Substitutions in a nanobody directed against a Brachyspira HicB antitoxin

The target is a HicB family antitoxin from a type II toxin-antitoxin system of Brachyspira, with the sequence: MNKKFFAYIEYDKETDVYVGYIPSIAGAHTQADTLEELYIKLKEVLDLCLEEMDSDEINTIPEFVKIEEIELV

The starting nanobody, numbered sequentially like the target rather than by an antibody scheme, is: EVQLQASGGGLVQAGGSLRLSCAASGRGASRDDVAWFRQAPGKEREFVTAIDWNGRFTSYTDSVKGRFTISRDNAKNTVYLEMNSLKPEDTAVYYCATSSLGIFKLLSREGLYDYWGQGTQVTVSS

All structures and changes in binding described here come from prediction, not measurement.

The first trial changes the binder's aspartate 33 to tyrosine in CDR1 and glycine 102 to aspartate in CDR3. Predicted affinity for the target is lower than that of the starting design, which remains the parent sequence. Neither design can be placed reliably on the target, so contacts offer no explanation.

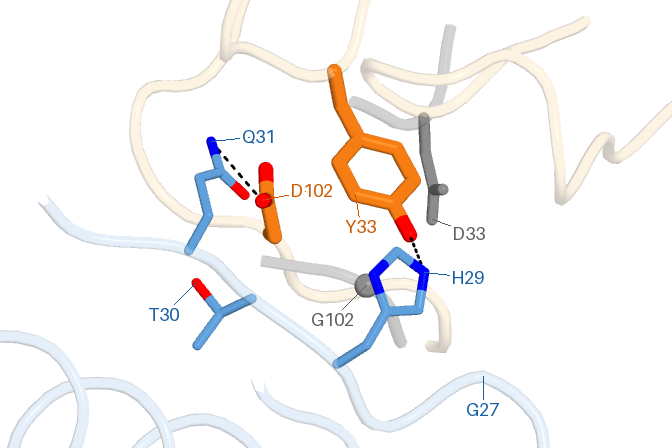
Aspartate 33 to tyrosine and glycine 102 to aspartate near target Gly27, His29, Thr30 and Gln31, with old side chains gray, new ones orange and target residues blue. The close-ups each come from a single predicted structure, whose polar contacts are dashed; the discussion ignores those that don't recur across predictions.

The second trial changes serine 100 to arginine and isoleucine 103 to valine, both in CDR3. Predicted binding improves, and the pair enters the parent sequence. A defined binding mode now emerges: Arg100 hydrogen bonds through its backbone to target Thr30 and lies against Gln31, while Val103 rests on the target's helical Leu48 and Cys49. A small nonpolar side chain seems suited to that hydrophobic patch, although neither substitution can be credited separately.

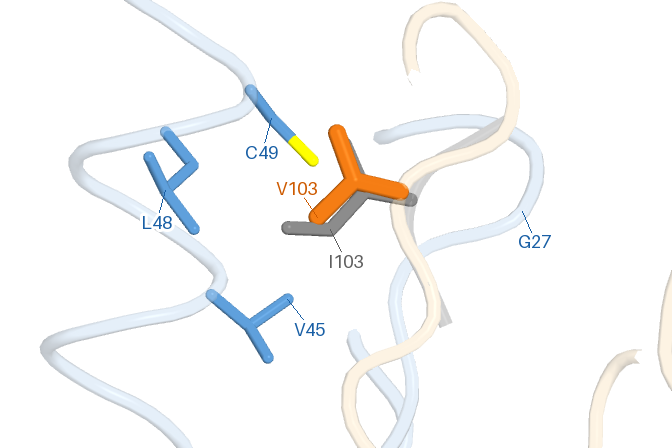
Isoleucine 103 to valine, with target Gly27, Val45, Leu48 and Cys49.

The third trial changes tryptophan 53 to arginine in CDR2 and leucine 101 to asparagine in CDR3. With these in place, the binder is predicted to bind less well, and the parent sequence is kept. Trp53 covers the target's strand residues Val19, Tyr21 and His29, and Leu101 meets its helical Val45, whereas the variant has no dependable placement. Polar replacements presumably serve these largely nonpolar surfaces poorly, though either could be responsible.

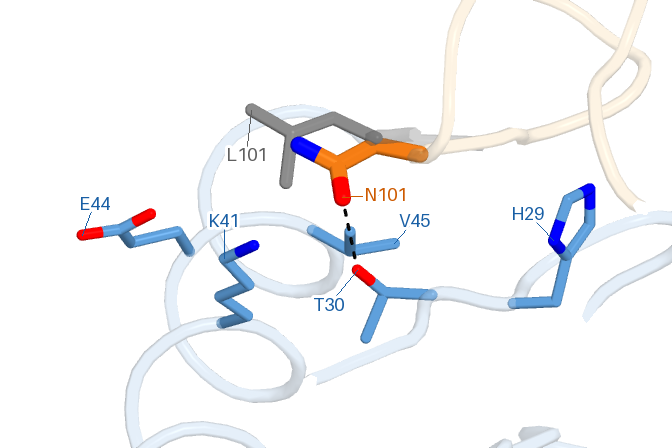
Leucine 101 to asparagine, with target His29, Thr30, Lys41, Glu44 and Val45.

The fourth trial changes phenylalanine 104 to proline in CDR3. If tested, this variant is expected to come out ahead of the parent sequence, and it is carried forward. Phe104 leans on Ala26 in a target loop; proline sits against the neighbouring Gly27, and the binder's Leu101 gains contact with target Lys41. The compact ring may fit the loop more closely while restraining the CDR3 backbone.

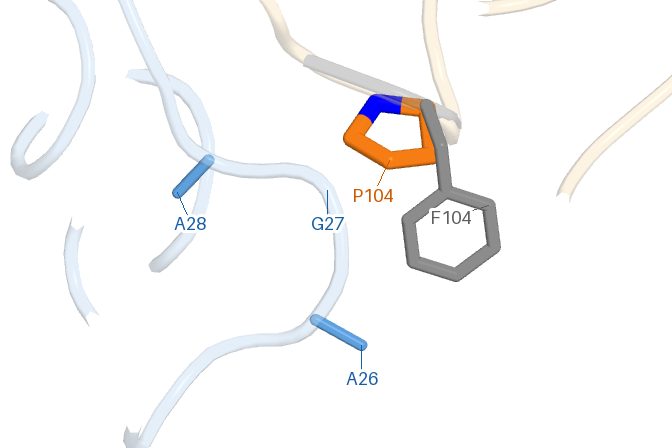
Phenylalanine 104 to proline, with target Ala26, Gly27 and Ala28.

The fifth trial changes arginine 100 to serine and lysine 105 to glycine in CDR3. According to the model, the pair probably impairs recognition, and it is not retained. Ser100 preserves the contacts with target Thr30 and Gln31 and adds a hydrogen bond to Lys41. Gly105, however, gives up the lysine's salt bridge to target Glu57, along with its packing and hydrogen bond at Glu52. That loss is the likelier cause, but the substitutions are not separated, and contacts of the binder's Gly28 and Trp53 also shift.

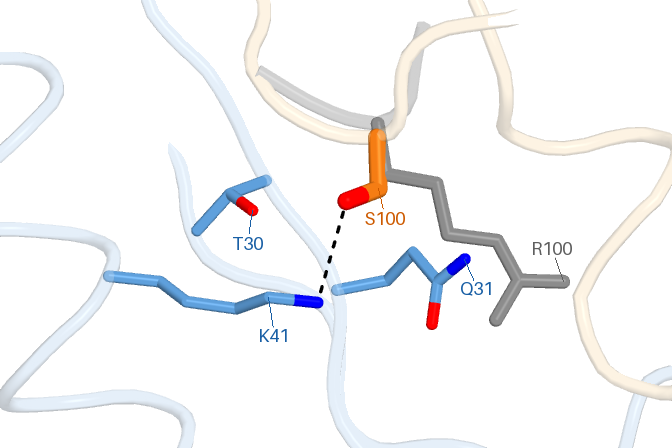
Arginine 100 to serine, with target Thr30, Gln31 and Lys41.

The sixth trial changes serine 99 to proline in CDR3. Predicted affinity is much higher, and the variant becomes the parent sequence. Neither residue makes a lasting contact with the target, so the effect appears indirect, perhaps through proline holding the loop in a favorable shape. The binder's Arg100 gains a salt bridge to target Glu44, Asp32 a hydrogen bond to target His29, and Arg56 a contact with target Ala26. In exchange, binder Arg27 releases target Val17 and the Asp16 backbone, and binder Arg31 loses its salt bridge to target Asp12.

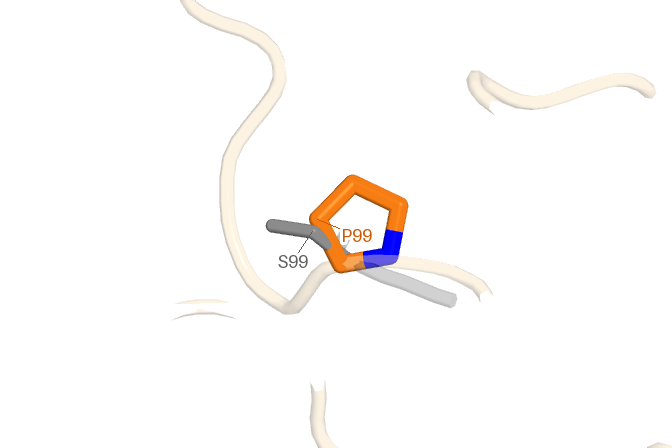
Serine 99 to proline, with no target residue close enough to be drawn.

The seventh trial changes glycine 28 to lysine in CDR1. Predicted binding deteriorates, and the glycine stays. Its backbone hydrogen bonds to the backbone of target Thr15 and to Gln31, whereas lysine merely rests against Gln31. A side chain here probably obstructs the close approach, or the backbone shape, that these bonds require.

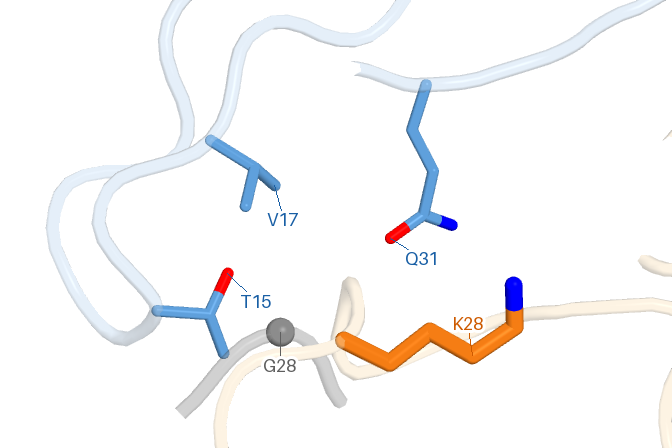
Glycine 28 to lysine, with target Thr15, Val17 and Gln31.

The eighth trial changes serine 30 to threonine in CDR1. The binder is predicted to bind about as well as before, and the parent sequence is unchanged. Both residues hydrogen bond to target Asp12, and threonine also touches target Thr15, Val17, Val19 and Gln31. The shared hydroxyl may be what matters, since the added packing brings no evident benefit.

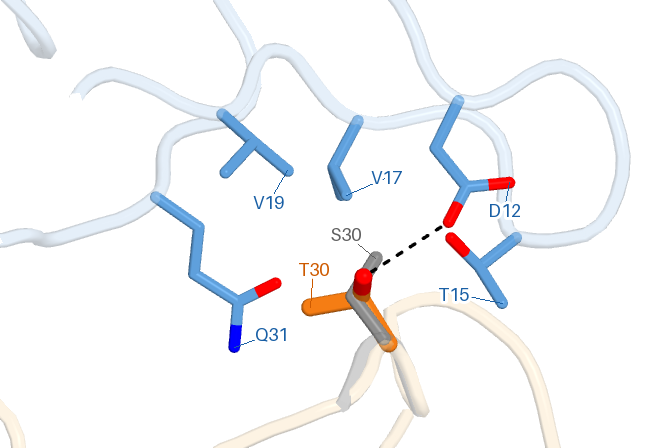
Serine 30 to threonine, with target Asp12, Thr15, Val17, Val19 and Gln31.

The ninth trial changes serine 30 to leucine and proline 104 to phenylalanine. In a test, this variant would be expected to fall far behind the parent sequence, and it is set aside. Leucine has no hydroxyl to offer target Asp12 and finds no other steady partner. Phe104 touches target Ala26 and Gly27, but reverses the favorable substitution of the fourth trial. Both may contribute, and new salt bridges from binder Arg31 to target Glu10 and Asp12 do not compensate.

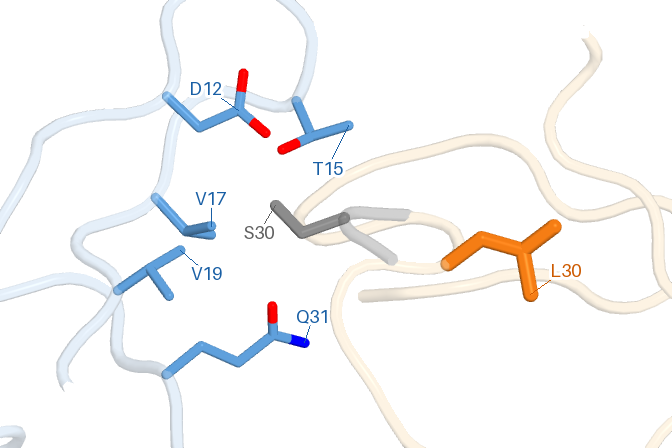
Serine 30 to leucine, with target Asp12, Thr15, Val17, Val19 and Gln31.

The tenth trial changes arginine 56 to aspartate in CDR2. The model suggests that recognition is probably left intact, and the parent sequence keeps its arginine. Arg56 lies against target Ala26, while aspartate makes no persistent contact. Since both the lost contact and the reversed charge are tolerated, this position appears peripheral.

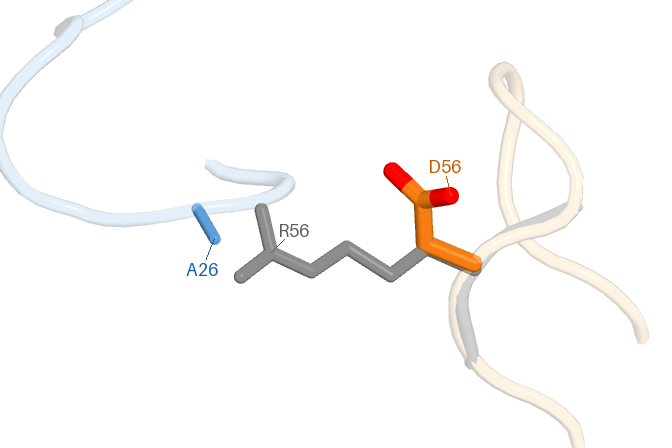
Arginine 56 to aspartate, with target Ala26.

The eleventh trial changes arginine 27 to asparagine in CDR1. Predicted affinity is much lower, and the substitution is dropped. Arg27 lies along target Asp16 and forms a salt bridge with it, whereas the shorter, neutral asparagine only grazes target Thr15 and Asp16. Unlike Arg56, this arginine has an acidic partner, which probably explains why its charge and reach matter.

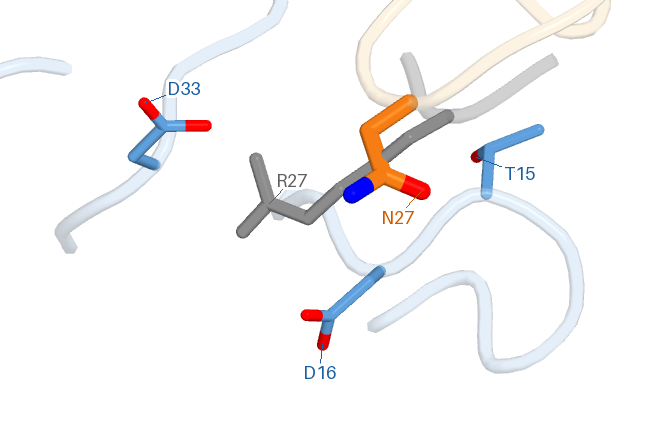
Arginine 27 to asparagine, with target Thr15, Asp16 and Asp33.

The twelfth trial changes phenylalanine 57 to leucine in CDR2. Predicted binding weakens, so the phenylalanine is retained. Its ring rests on target Ala26, which leucine scarcely reaches. Binder Arg56 also leaves Ala26, but that contact seemed dispensable in the tenth trial, making the loss of the broad aromatic surface the more plausible cause.

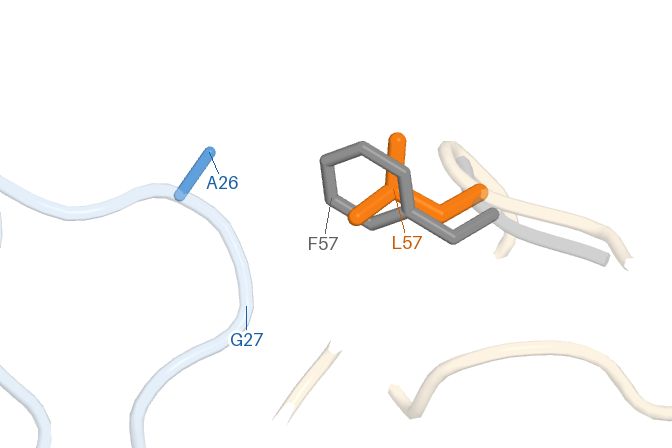
Phenylalanine 57 to leucine, with target Ala26 and Gly27.

The thirteenth trial changes the binder's aspartate 33 to threonine. With threonine in place, the binder is predicted to bind far worse, and the parent sequence stands. Both residues only brush target His29, so direct contacts do not explain the result. Elsewhere in CDR1, Arg27 loses its hold on target Asp16 and Gly28 its backbone bond to target Thr15, while Arg31 engages target Asp12 and Val19. The aspartate may therefore help to position the loop.

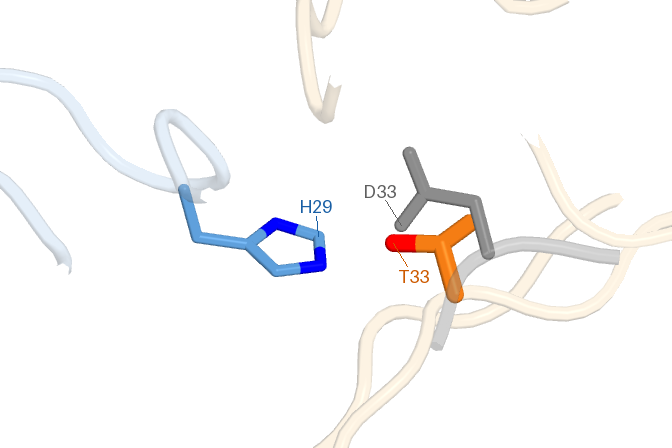
Aspartate 33 to threonine, with target His29.

The fourteenth trial changes the same aspartate 33 to arginine. If tested, this variant is expected to trail the parent sequence by a wide margin, and it is not kept. Arginine reaches the backbone of target Gly27 and lies against His29, but binder Asp32 loses its hydrogen bond to that histidine and Trp53 its contact with target Val19. Binder Arg31 again pairs with target acidic residues. With threonine and arginine both disfavored, the aspartate's charge or shape probably supports the surrounding interface.

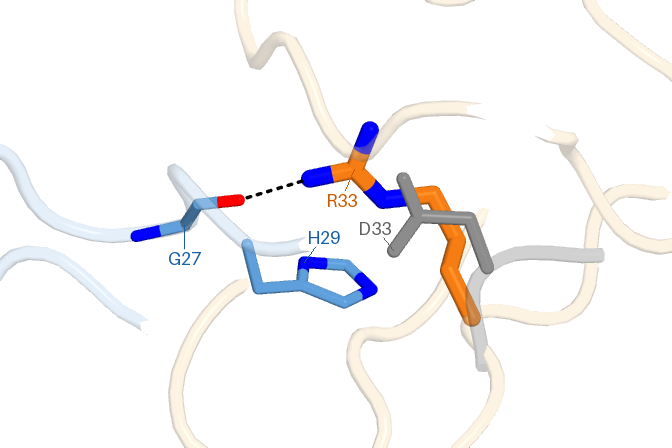
Aspartate 33 to arginine, with target Gly27 and His29.

The fifteenth trial changes phenylalanine 57 to glycine and glycine 102 to aspartate. In the model, the pair probably impairs recognition severely, and neither is carried forward. Gly57 abandons target Ala26, a contact that the twelfth trial suggests is useful. Asp102 keeps the glycine's backbone hydrogen bond with target His29 and adds further bonding and packing there, apparently displacing binder Asp32. Aspartate at 102 has appeared only alongside other substitutions, so its own effect is uncertain.

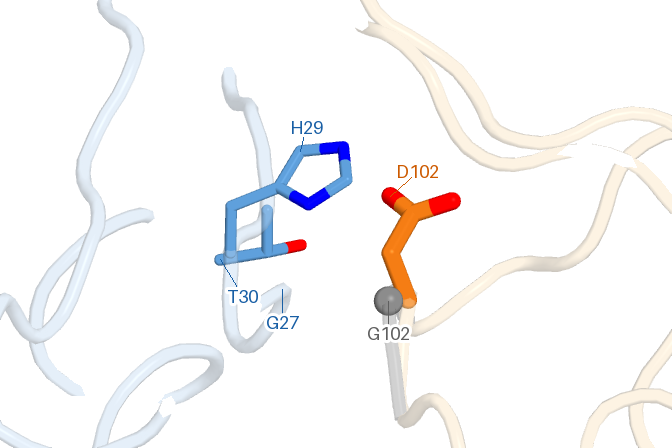
Glycine 102 to aspartate, with target Gly27, His29 and Thr30.

The sixteenth trial changes lysine 105 to valine in CDR3. Predicted affinity falls far below that of the parent sequence, which is retained. Valine still touches target Glu52, but cannot supply the lysine's hydrogen bond to that residue's backbone or its salt bridge to Glu57. This agrees with the fifth trial and suggests that the acidic patch calls for a long, positively charged side chain.

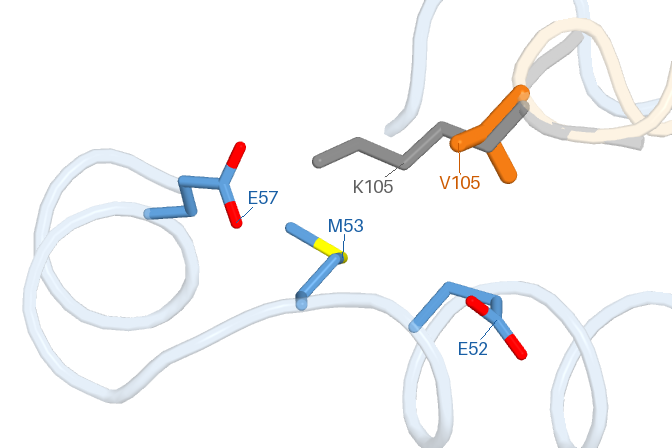
Lysine 105 to valine, with target Glu52, Met53 and Glu57.

The seventeenth trial changes glycine 28 to glutamate. Predicted binding deteriorates sharply, and the substitution is discarded. Like lysine, glutamate rests against target Gln31 and forfeits the backbone bonds to Thr15 and Gln31. It also brings a negative charge close to the target's own Asp33, and binder Arg27 and Asp32 lose contacts. The cost of either charge points to a need for glycine, with repulsion plausibly adding to the penalty here.

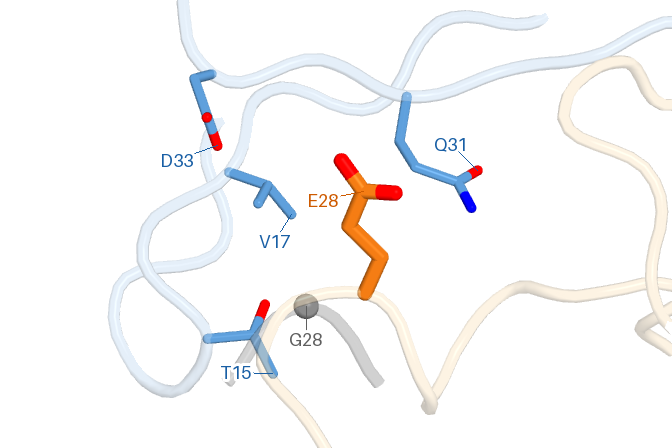
Glycine 28 to glutamate, with target Thr15, Val17, Gln31 and Asp33.

The eighteenth trial changes aspartate 32 to tryptophan in CDR1. The binder is predicted to bind less well with this substitution, so the aspartate remains. Asp32 hydrogen bonds to target His29, whereas the bulky indole finds no stable partner. The binder's Asp33 takes over the bond to His29, which may soften the loss without making it good.

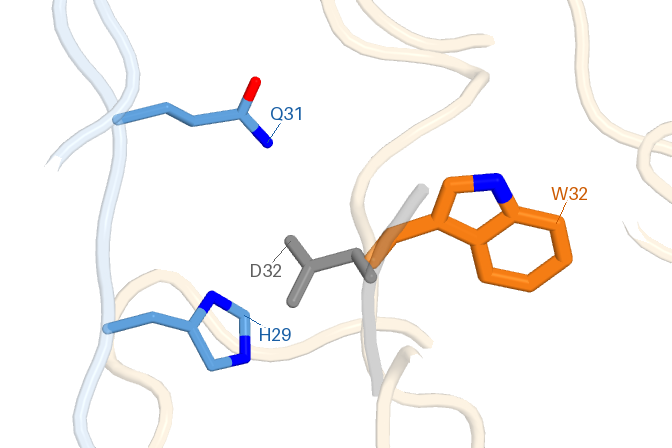
Aspartate 32 to tryptophan, with target His29 and Gln31.

The nineteenth trial changes valine 103 to tryptophan in CDR3. If tested, the variant is expected to come out far behind the parent sequence, and it is not adopted. Valine nestles among target Val45, Leu48 and Cys49. Tryptophan keeps Cys49 but otherwise extends to target Ile25, Ala28, Glu52 and Met53, and hydrogen bonds to the Ala26 backbone. Binder Arg56 and Phe57 leave Ala26, and Asp32 loses target His29. The large ring probably disturbs the fit of the neighbouring loops, despite its wider contact surface.

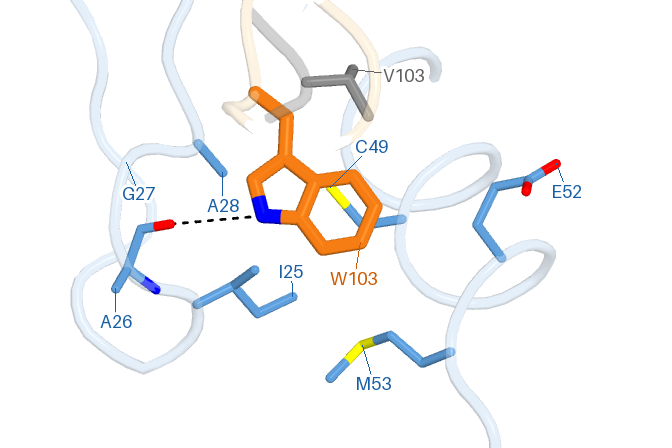
Valine 103 to tryptophan, with target Ile25, Ala26, Gly27, Ala28, Cys49, Glu52 and Met53.

The best design overall is that of the sixth trial, which carries serine 99 to proline, serine 100 to arginine, isoleucine 103 to valine and phenylalanine 104 to proline. It has a confidently modelled interface and is predicted to bind far better than the starting design. Its sequence is: EVQLQASGGGLVQAGGSLRLSCAASGRGASRDDVAWFRQAPGKEREFVTAIDWNGRFTSYTDSVKGRFTISRDNAKNTVYLEMNSLKPEDTAVYYCATPRLGVPKLLSREGLYDYWGQGTQVTVSS

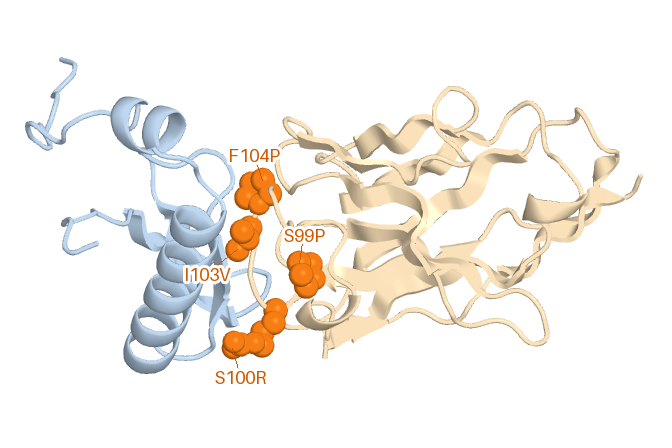
The whole final complex, with the target pale blue, the binder pale orange and the side chains that differ from the start shown as orange spheres.

For this target, the predictions favor a CDR3 with prolines at 99 and 104, which probably shape the loop, and backbone hydrogen bonds from Arg100 and Gly102 to target Thr30 and His29. The binder's Leu101, Val103 and Leu106 provide nonpolar cover for the target helix around Val45 and Leu48, with a compact side chain preferred to tryptophan at 103. Positive charge is favored where it meets an acidic partner, most clearly from Arg27 to target Asp16 and Lys105 to target Glu57, and possibly from Arg100 to target Glu44.

In the rest of CDR1, the predictions favor glycine at 28, a small hydroxyl side chain at 30 facing target Asp12, and aspartates at 32 and 33 near target His29. In CDR2 they favor an aromatic ring at 57 against target Ala26 and, less certainly, Trp53 over target Val19, Tyr21 and His29, while position 56 tolerates a reversal of charge. They argue against adding a side chain at 28, removing the charges at 27, 33 or 105, and introducing bulk to gain local contacts at the expense of neighbouring ones.